# Tuning a nanobody against a Vibrio outer membrane protein

The starting design is a 119-residue nanobody that sits mainly against the strands of its target, an outer membrane protein beta-barrel domain-containing protein from Vibrio.

Target sequence: MTIKKFPLLTLAAVLLFTMSNAQANEQNQEETAITFGLSAERGWRDWSASYIKYRGPGSIGYGIEFTRSAYNEDEESYEYKQRDNEYQFHAPIGITENLYITPGYGIKRTHTDVTLDSREFSDSSTKQVGGLDATYIMDSGFVVTAGFDKAEGEDVEFSIGAGIAW

Starting nanobody: QVQLVESGGGLVQAGGTLKLSCAASGSVGDILLAAWYRQAPGKQRELVASIFSNGKTDYADSVKGRFTISKDNAENTLYLRMNSLKPEDTAVYYCKAFYTIGKSLVEYWGQGTQVTVSS

Here is the predicted structure of the unmutated complex.
Amino acid sequence: MTIKKFPLLTLAAVLLFTMSNAQANEQNQEETAITFGLSAERGWRDWSASYIKYRGPGSIGYGIEFTRSAYNEDEESYEYKQRDNEYQFHAPIGITENLYITPGYGIKRTHTDVTLDSREFSDSSTKQVGGLDATYIMDSGFVVTAGFDKAEGEDVEFSIGAGIAW
Amino acid sequence: QVQLVESGGGLVQAGGTLKLSCAASGSVGDILLAAWYRQAPGKQRELVASIFSNGKTDYADSVKGRFTISKDNAENTLYLRMNSLKPEDTAVYYCKAFYTIGKSLVEYWGQGTQVTVSS
Repeated sequence: MTIKKFPLLTLAAVLLFTMSNAQANEQNQEETAITFGLSAERGWRDWSASYIKYRGPGSIGYGIEFTRSAYNEDEESYEYKQRDNEYQFHAPIGITENLYITPGYGIKRTHTDVTLDSREFSDSSTKQVGGLDATYIMDSGFVVTAGFDKAEGEDVEFSIGAGIAW
Repeated sequence: QVQLVESGGGLVQAGGTLKLSCAASGSVGDILLAAWYRQAPGKQRELVASIFSNGKTDYADSVKGRFTISKDNAENTLYLRMNSLKPEDTAVYYCKAFYTIGKSLVEYWGQGTQVTVSS
């Protein structure tokens, strides 16, 4: 397991700060958020949905995210289809009442179908994936998130999303 | 810019063996699907052999049992070992490969290498 490197002193300060604030504030902040993402780029169609419980400083939340990616390319001599299903578990860490840093870890299942001159090939694979998001929950309940993910053997991918919290 | 470069062609007697290589210059990924094609004089280009990323292979009926396609992911090189060559195998042989780079599928062709089988 390779965790994104954070300055140890910064993490410790956040933990100490959240413990102090929790003791001074009798309310523990909990918010549940649903986020959605959509994109379409050069034949790729992606959507994502997440359900995450955020807890204020001093506590760690939890949640899940599902992402489906689809790509088709049809040419005279070949046909290419790729479908990715990605499942991540998230553990958001409250930085402030509105800002969270959310590491995630999970798996990505890829199914690939290729037809070349009427010959068919298919394969499925499972890869590990990890990532780190920054999430801002506005007082209105609107959620904005941005971050990156990296799957085994792939480039880092940047993501953004939006949602609603209650 | 990536180019596929074939090598290993030449003149060989009937019944002989040749090993063709196809290497990518400046390749940035693993081969998703690769294939050898050939084009004999006066004929259309035909698919000879193909290999998928999971190692599954497929061959034209005319070369089954005689030709073997393989790949080396570490070297990004595609091979075609041709045994028991016949005069009708005389053709220009081309390699073709599909790579994935991030979320993109990229297709490259080689320039071809001449194989001549004398009777």

Numbering runs sequentially along each chain and follows no antibody scheme. The nanobody's L32, L33, F52, F98 and L105 cover a hydrophobic patch formed by target Y78, Y80, V114, L116 and F121. Charged pairs add to this: nanobody D58 meets target R119, and nanobody K103 meets target D46 and E157. All structures and binding effects here are computed, and confirming them would take experiments.

Each candidate is built on the best design so far, called the parent, and compared with it.

## Around the target's tyrosines

Q: Does E107N improve binding, or is it a liability?

A: It improves predicted binding. In CDR3, E107 only grazes target Y78, whereas asparagine forms a hydrogen bond with it. A shorter, neutral amide may fit better beside that ring. Nanobody K96 loses its hydrogen bond to target S77, and nanobody L105 leaves Y78, yet this candidate becomes the parent.

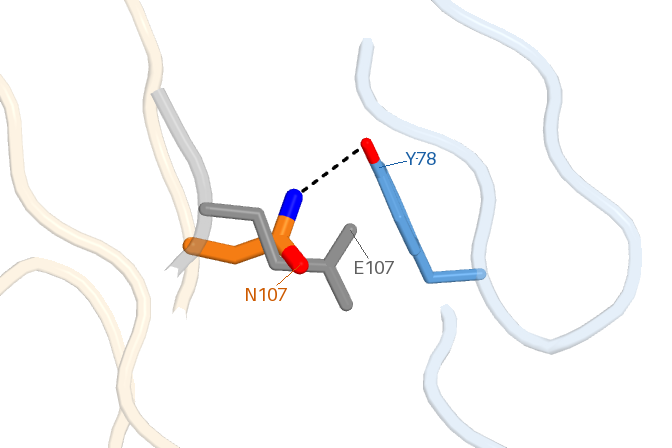
E107N beside target Y78, with the old side chain in gray, the new one in orange and the target in blue. These views use one predicted model apiece and draw its polar contacts as dashes; the text follows the consensus of the predictions, so the two can differ.

Q: Would L32T+K56R tighten or loosen the grip on the target?

A: Loosen it, by prediction. In CDR1, L32 rests against target Y80 and V114, while threonine hardly reaches Y80. In CDR2, K56 has no stable partner, and arginine only brushes target E120 and F121. Nanobody L33 picks up V114, but the parent stays. Lost leucine packing is a plausible cause, though the two substitutions are not separated here.

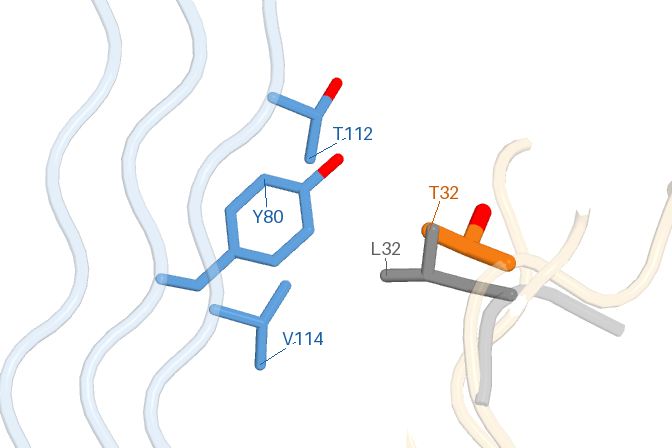
L32T with target Y80, T112 and V114.

Q: Would F98D+L105Q be a gain or a loss for binding?

A: A large predicted loss. In the parent's CDR3, F98 lies against target Y78 and L116, and L105 against target Y80. The candidate cannot be placed reliably on the target, so its contacts are unknown. Putting a charge and a polar amide on this greasy surface probably undermines the interface.

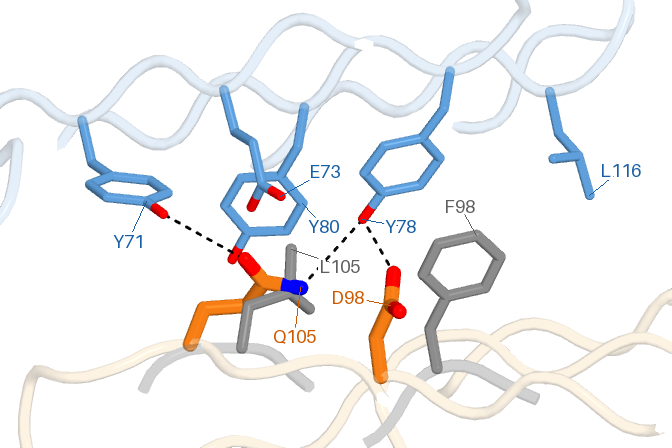
F98D+L105Q with target Y78, Y80 and L116.

Q: Does L33Y+L105M weaken the interaction?

A: Yes, the modelled interaction is far weaker. The parent's L33, in CDR1, nestles against target L116 and F121, and its L105 covers target Y80. No trustworthy arrangement emerges for the candidate. Both replacements remain largely hydrophobic, so size or shape may be the trouble, but neither can be blamed alone.

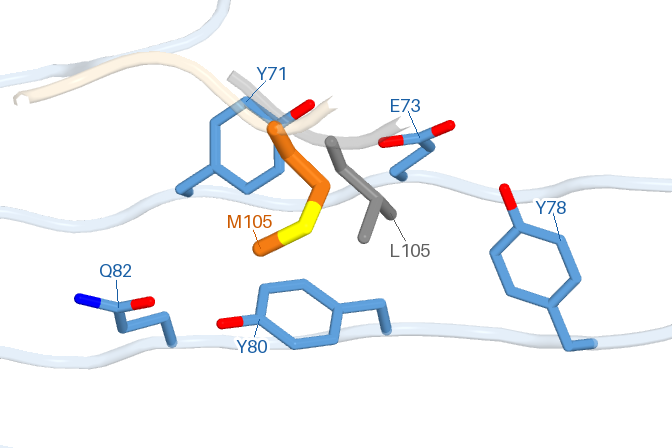
L105M with target Y78, Y80 and their neighbours.

## CDR2 and CDR3 near the target's charged residues

Q: Tighter or looser binding after K56T?

A: Neither, really, as computed. Nanobody K56 holds no consistent contact, and threonine merely skims target F121. There seems little to lose or gain, and the parent keeps its lysine.

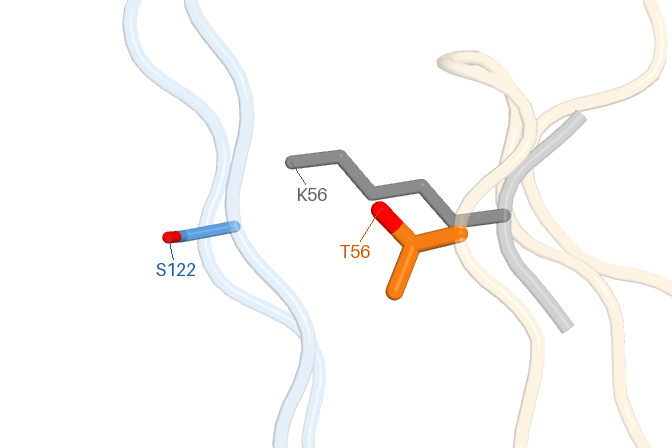
K56T near target S122.

Q: Does Y59F+K103R improve binding, or is it a liability?

A: It improves binding in the prediction. CDR2 position 59 bonds to target R119 through its backbone with either ring. In CDR3, arginine preserves lysine's backbone hydrogen bond to target W44, its packing against W44 and E157, and its salt bridge to E157. It also bridges to target D46, a contact present at the start but missing in the parent.

Arginine's broad charged tip may span the acidic pair more easily, although its contribution is not isolated. Both substitutions carry forward.

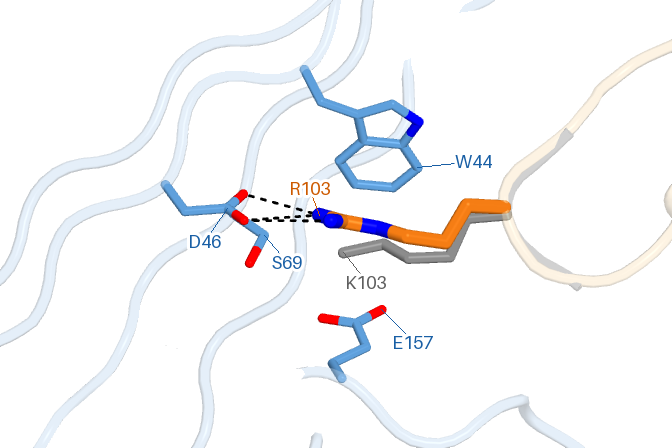
K103R with target W44, D46, S69 and E157.

Q: Would L105V tighten or loosen the grip?

A: It is expected to loosen it. Leucine and valine both contact target Y80, so the contacts alone do not explain the drop. The shorter valine may cover the ring less well. The parent keeps L105.

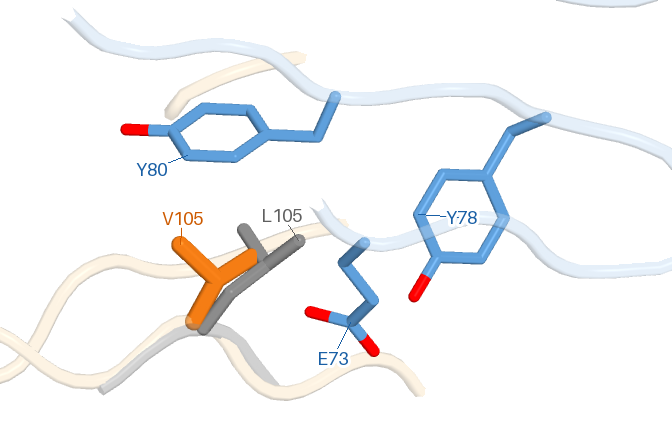
L105V with target E73, Y78 and Y80.

## CDR2 along the target's strands

Q: Would S53R be a gain or a loss?

A: A predicted gain. The nanobody's small serine scarcely reaches target D123. Arginine forms a salt bridge with it and a hydrogen bond to target T112, suggesting that length and positive charge both suit this spot. Nearby, nanobody K56 gains a hydrogen bond to the backbone of target E120, while nanobody N54 stops leaning on D123. S53R joins the parent.

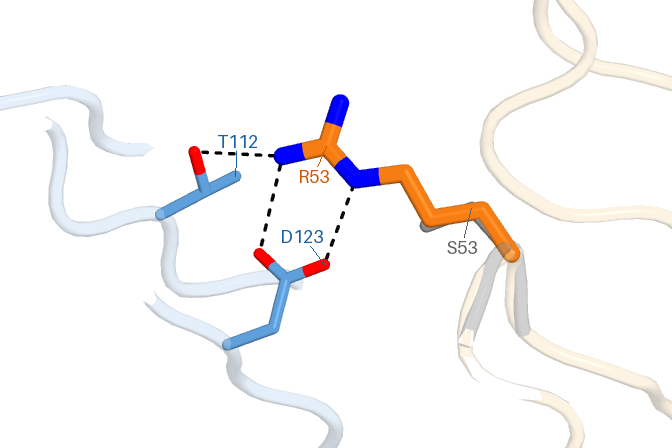
S53R with target T112 and D123.

Q: Does S50L weaken the interaction?

A: No, the computed interaction is essentially unaffected. Nanobody S50 only brushes target F121, whereas leucine presses against L116, R119 and F121. Framework Y37 also settles against target D117. However, nanobody K56 and N107 lose their hydrogen bonds, and nanobody D58 comes off F121. These changes may cancel out, and the parent stands.

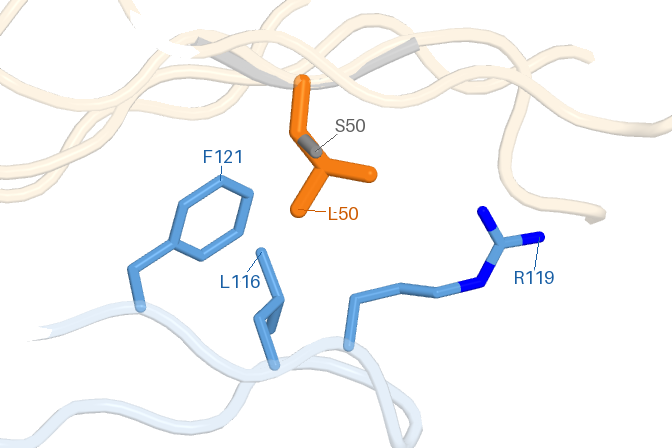
S50L with target L116, R119 and F121.

Q: Tighter or looser binding after D58S+F98W?

A: Neither, by prediction. Serine trades the salt bridge to target R119 for a hydrogen bond and still lies against R119 and F121. In CDR3, tryptophan covers target Y78 and L116 as phenylalanine does.

Nanobody L33 and L47 gain packing with target Y78 and D117 respectively, while nanobody Y37, K56 and N107 lose hydrogen bonds. It looks like an even exchange, and neither substitution is kept.

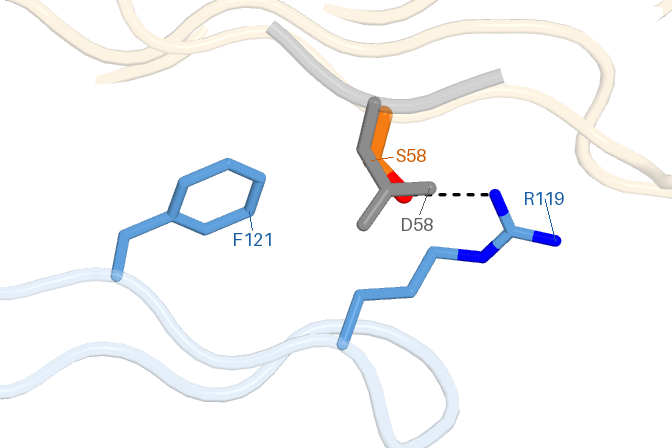
D58S with target R119 and F121.

Q: On this parent, does K56T improve binding, or is it a liability?

A: Neither; it is predicted to be neutral. Lysine now has a hydrogen bond to the backbone of target E120, which threonine gives up while staying against target F121. That bond appears to be worth little, perhaps because pinning a flexible lysine has its own cost. The parent is unchanged.

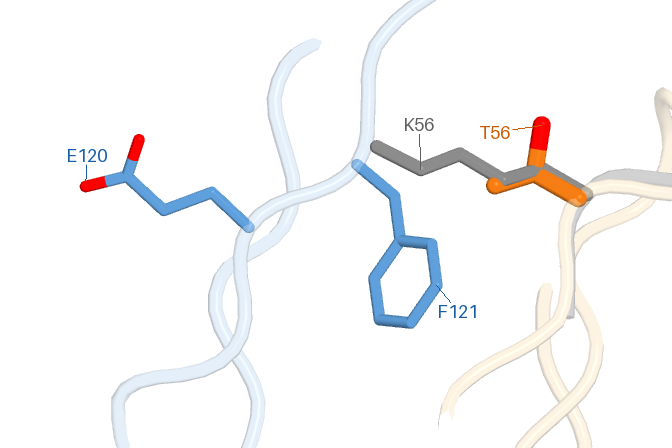
K56T with target E120 and F121.

## The CDR1 and CDR3 contacts

Q: Would L32S tighten or loosen the grip?

A: Loosen it, as modelled. Leucine's packing against target Y80 and V114 shrinks to a faint touch on Y80, and nanobody F59 loses its backbone bond to target R119. Nanobody R53 gains a hydrogen bond to Y80 and packing with target T112, and nanobody R103 gains a salt bridge to target E41, but these do not compensate. Together with the earlier threonine candidate, this suggests that position 32 needs hydrophobic bulk. Leucine stays.

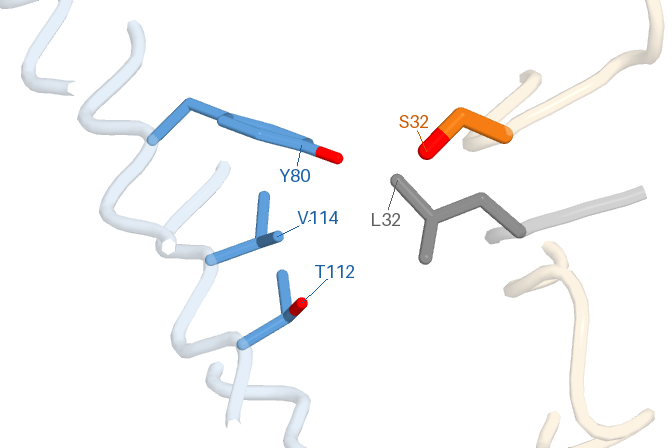
L32S with target Y80, T112 and V114.

Q: Would R103M be a gain or a loss?

A: A computed loss. Methionine retains the backbone hydrogen bond to target W44 and the packing against W44 and E157, but cannot form salt bridges with target D46 and E157. Elsewhere, nanobody Y37 gains packing with target D117, and nanobody K56 loses its hydrogen bond. With the local packing preserved, the missing charge is the likeliest cause. Arginine stays.

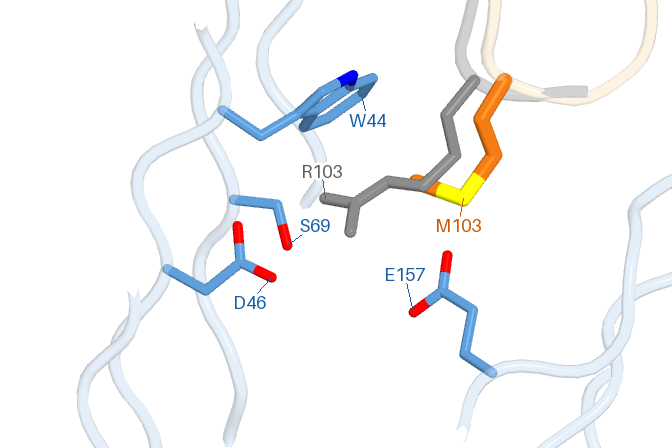
R103M with target W44, D46, S69 and E157.

Q: Does L33R+F98E weaken the interaction?

A: Yes, it is predicted to weaken it greatly. The parent's L33 and F98 share target L116 and also cover F121 and Y78 respectively. With both positions charged, no dependable bound structure emerges. Burying charges on this hydrophobic patch is probably too costly, though each substitution's share is unknown.

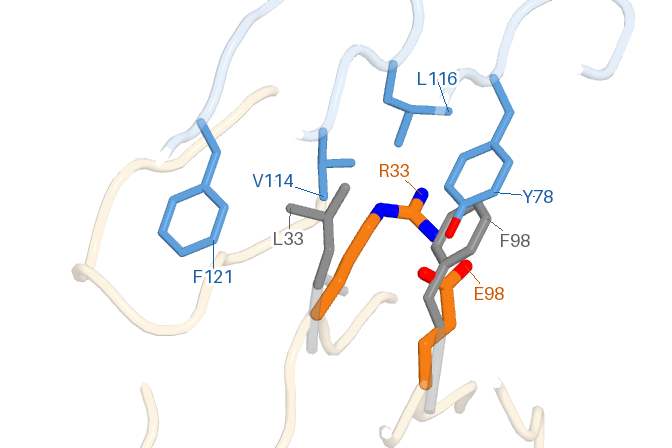
L33R+F98E with target Y78, V114, L116 and F121.

## CDR2 beside target D123

Q: Tighter or looser binding after R53I?

A: Looser, in the prediction. Isoleucine touches target D123 but offers neither the salt bridge to it nor the hydrogen bond to target T112. Nanobody K56 also lets go of target E120 and F121, while nanobody L33 gains target V114. Since serine and isoleucine both trail arginine, a long, positively charged side chain seems to matter more than simply filling the space. The parent keeps R53.

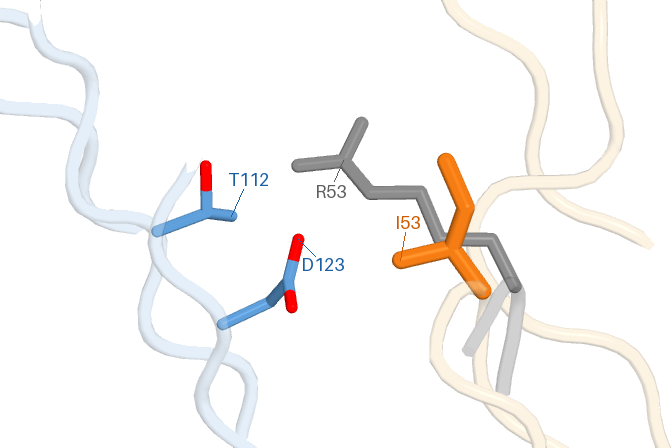
R53I with target T112 and D123.

Q: Does F52I improve binding, or is it a liability?

A: It's a predicted liability. Phenylalanine spans target V114, F121, S122 and D123, and isoleucine keeps all but V114. Nanobody R53 loses its bond to target T112, and nanobody K56 loses its contacts. New packing by nanobody L32 on T112 and L33 on V114 does not make up the difference. The flat ring may help seat the surrounding loop, and it stays.

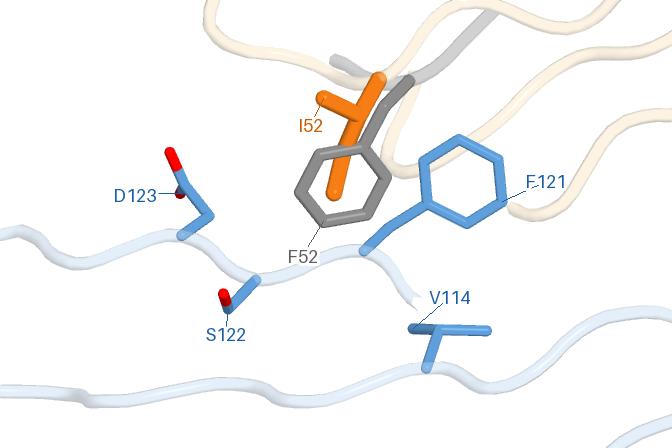
F52I with target V114, F121, S122 and D123.

## The whole interface

The best design is E107N+Y59F+K103R+S53R, which is predicted to bind far better than the start.

Final nanobody: QVQLVESGGGLVQAGGTLKLSCAASGSVGDILLAAWYRQAPGKQRELVASIFRNGKTDFADSVKGRFTISKDNAENTLYLRMNSLKPEDTAVYYCKAFYTIGRSLVNYWGQGTQVTVSS

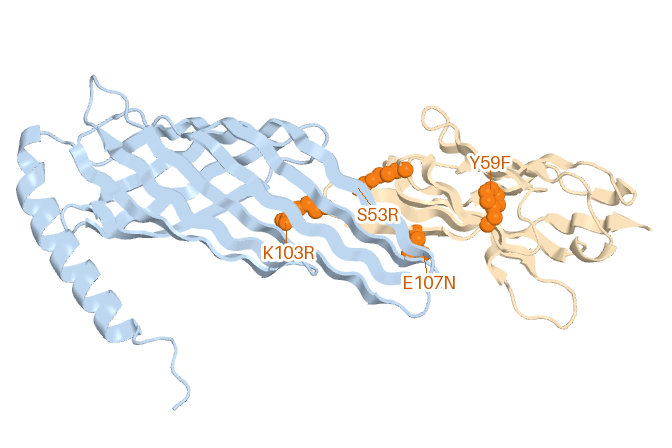
The final complex, with the target in pale blue, the nanobody in pale orange and side chains that differ from the start as orange spheres.

The predictions favor a hydrophobic core on the nanobody, with leucines at 32, 33 and 105 and aromatic rings at 52 and 98, covering target Y78, Y80, V114, L116 and F121. Around it, they favor arginine at 53 for target T112 and D123, arginine at 103 for target D46 and E157, and asparagine at 107 for target Y78. Nanobody positions 50, 56 and 58 appear more forgiving.

They argue against shrinking the side chains at 32, 52 or 105, and against removing the positive charge at 53 or 103. The steepest predicted losses come from changing two of positions 33, 98 and 105 together, whether to charged and polar residues or to differently shaped hydrophobic ones.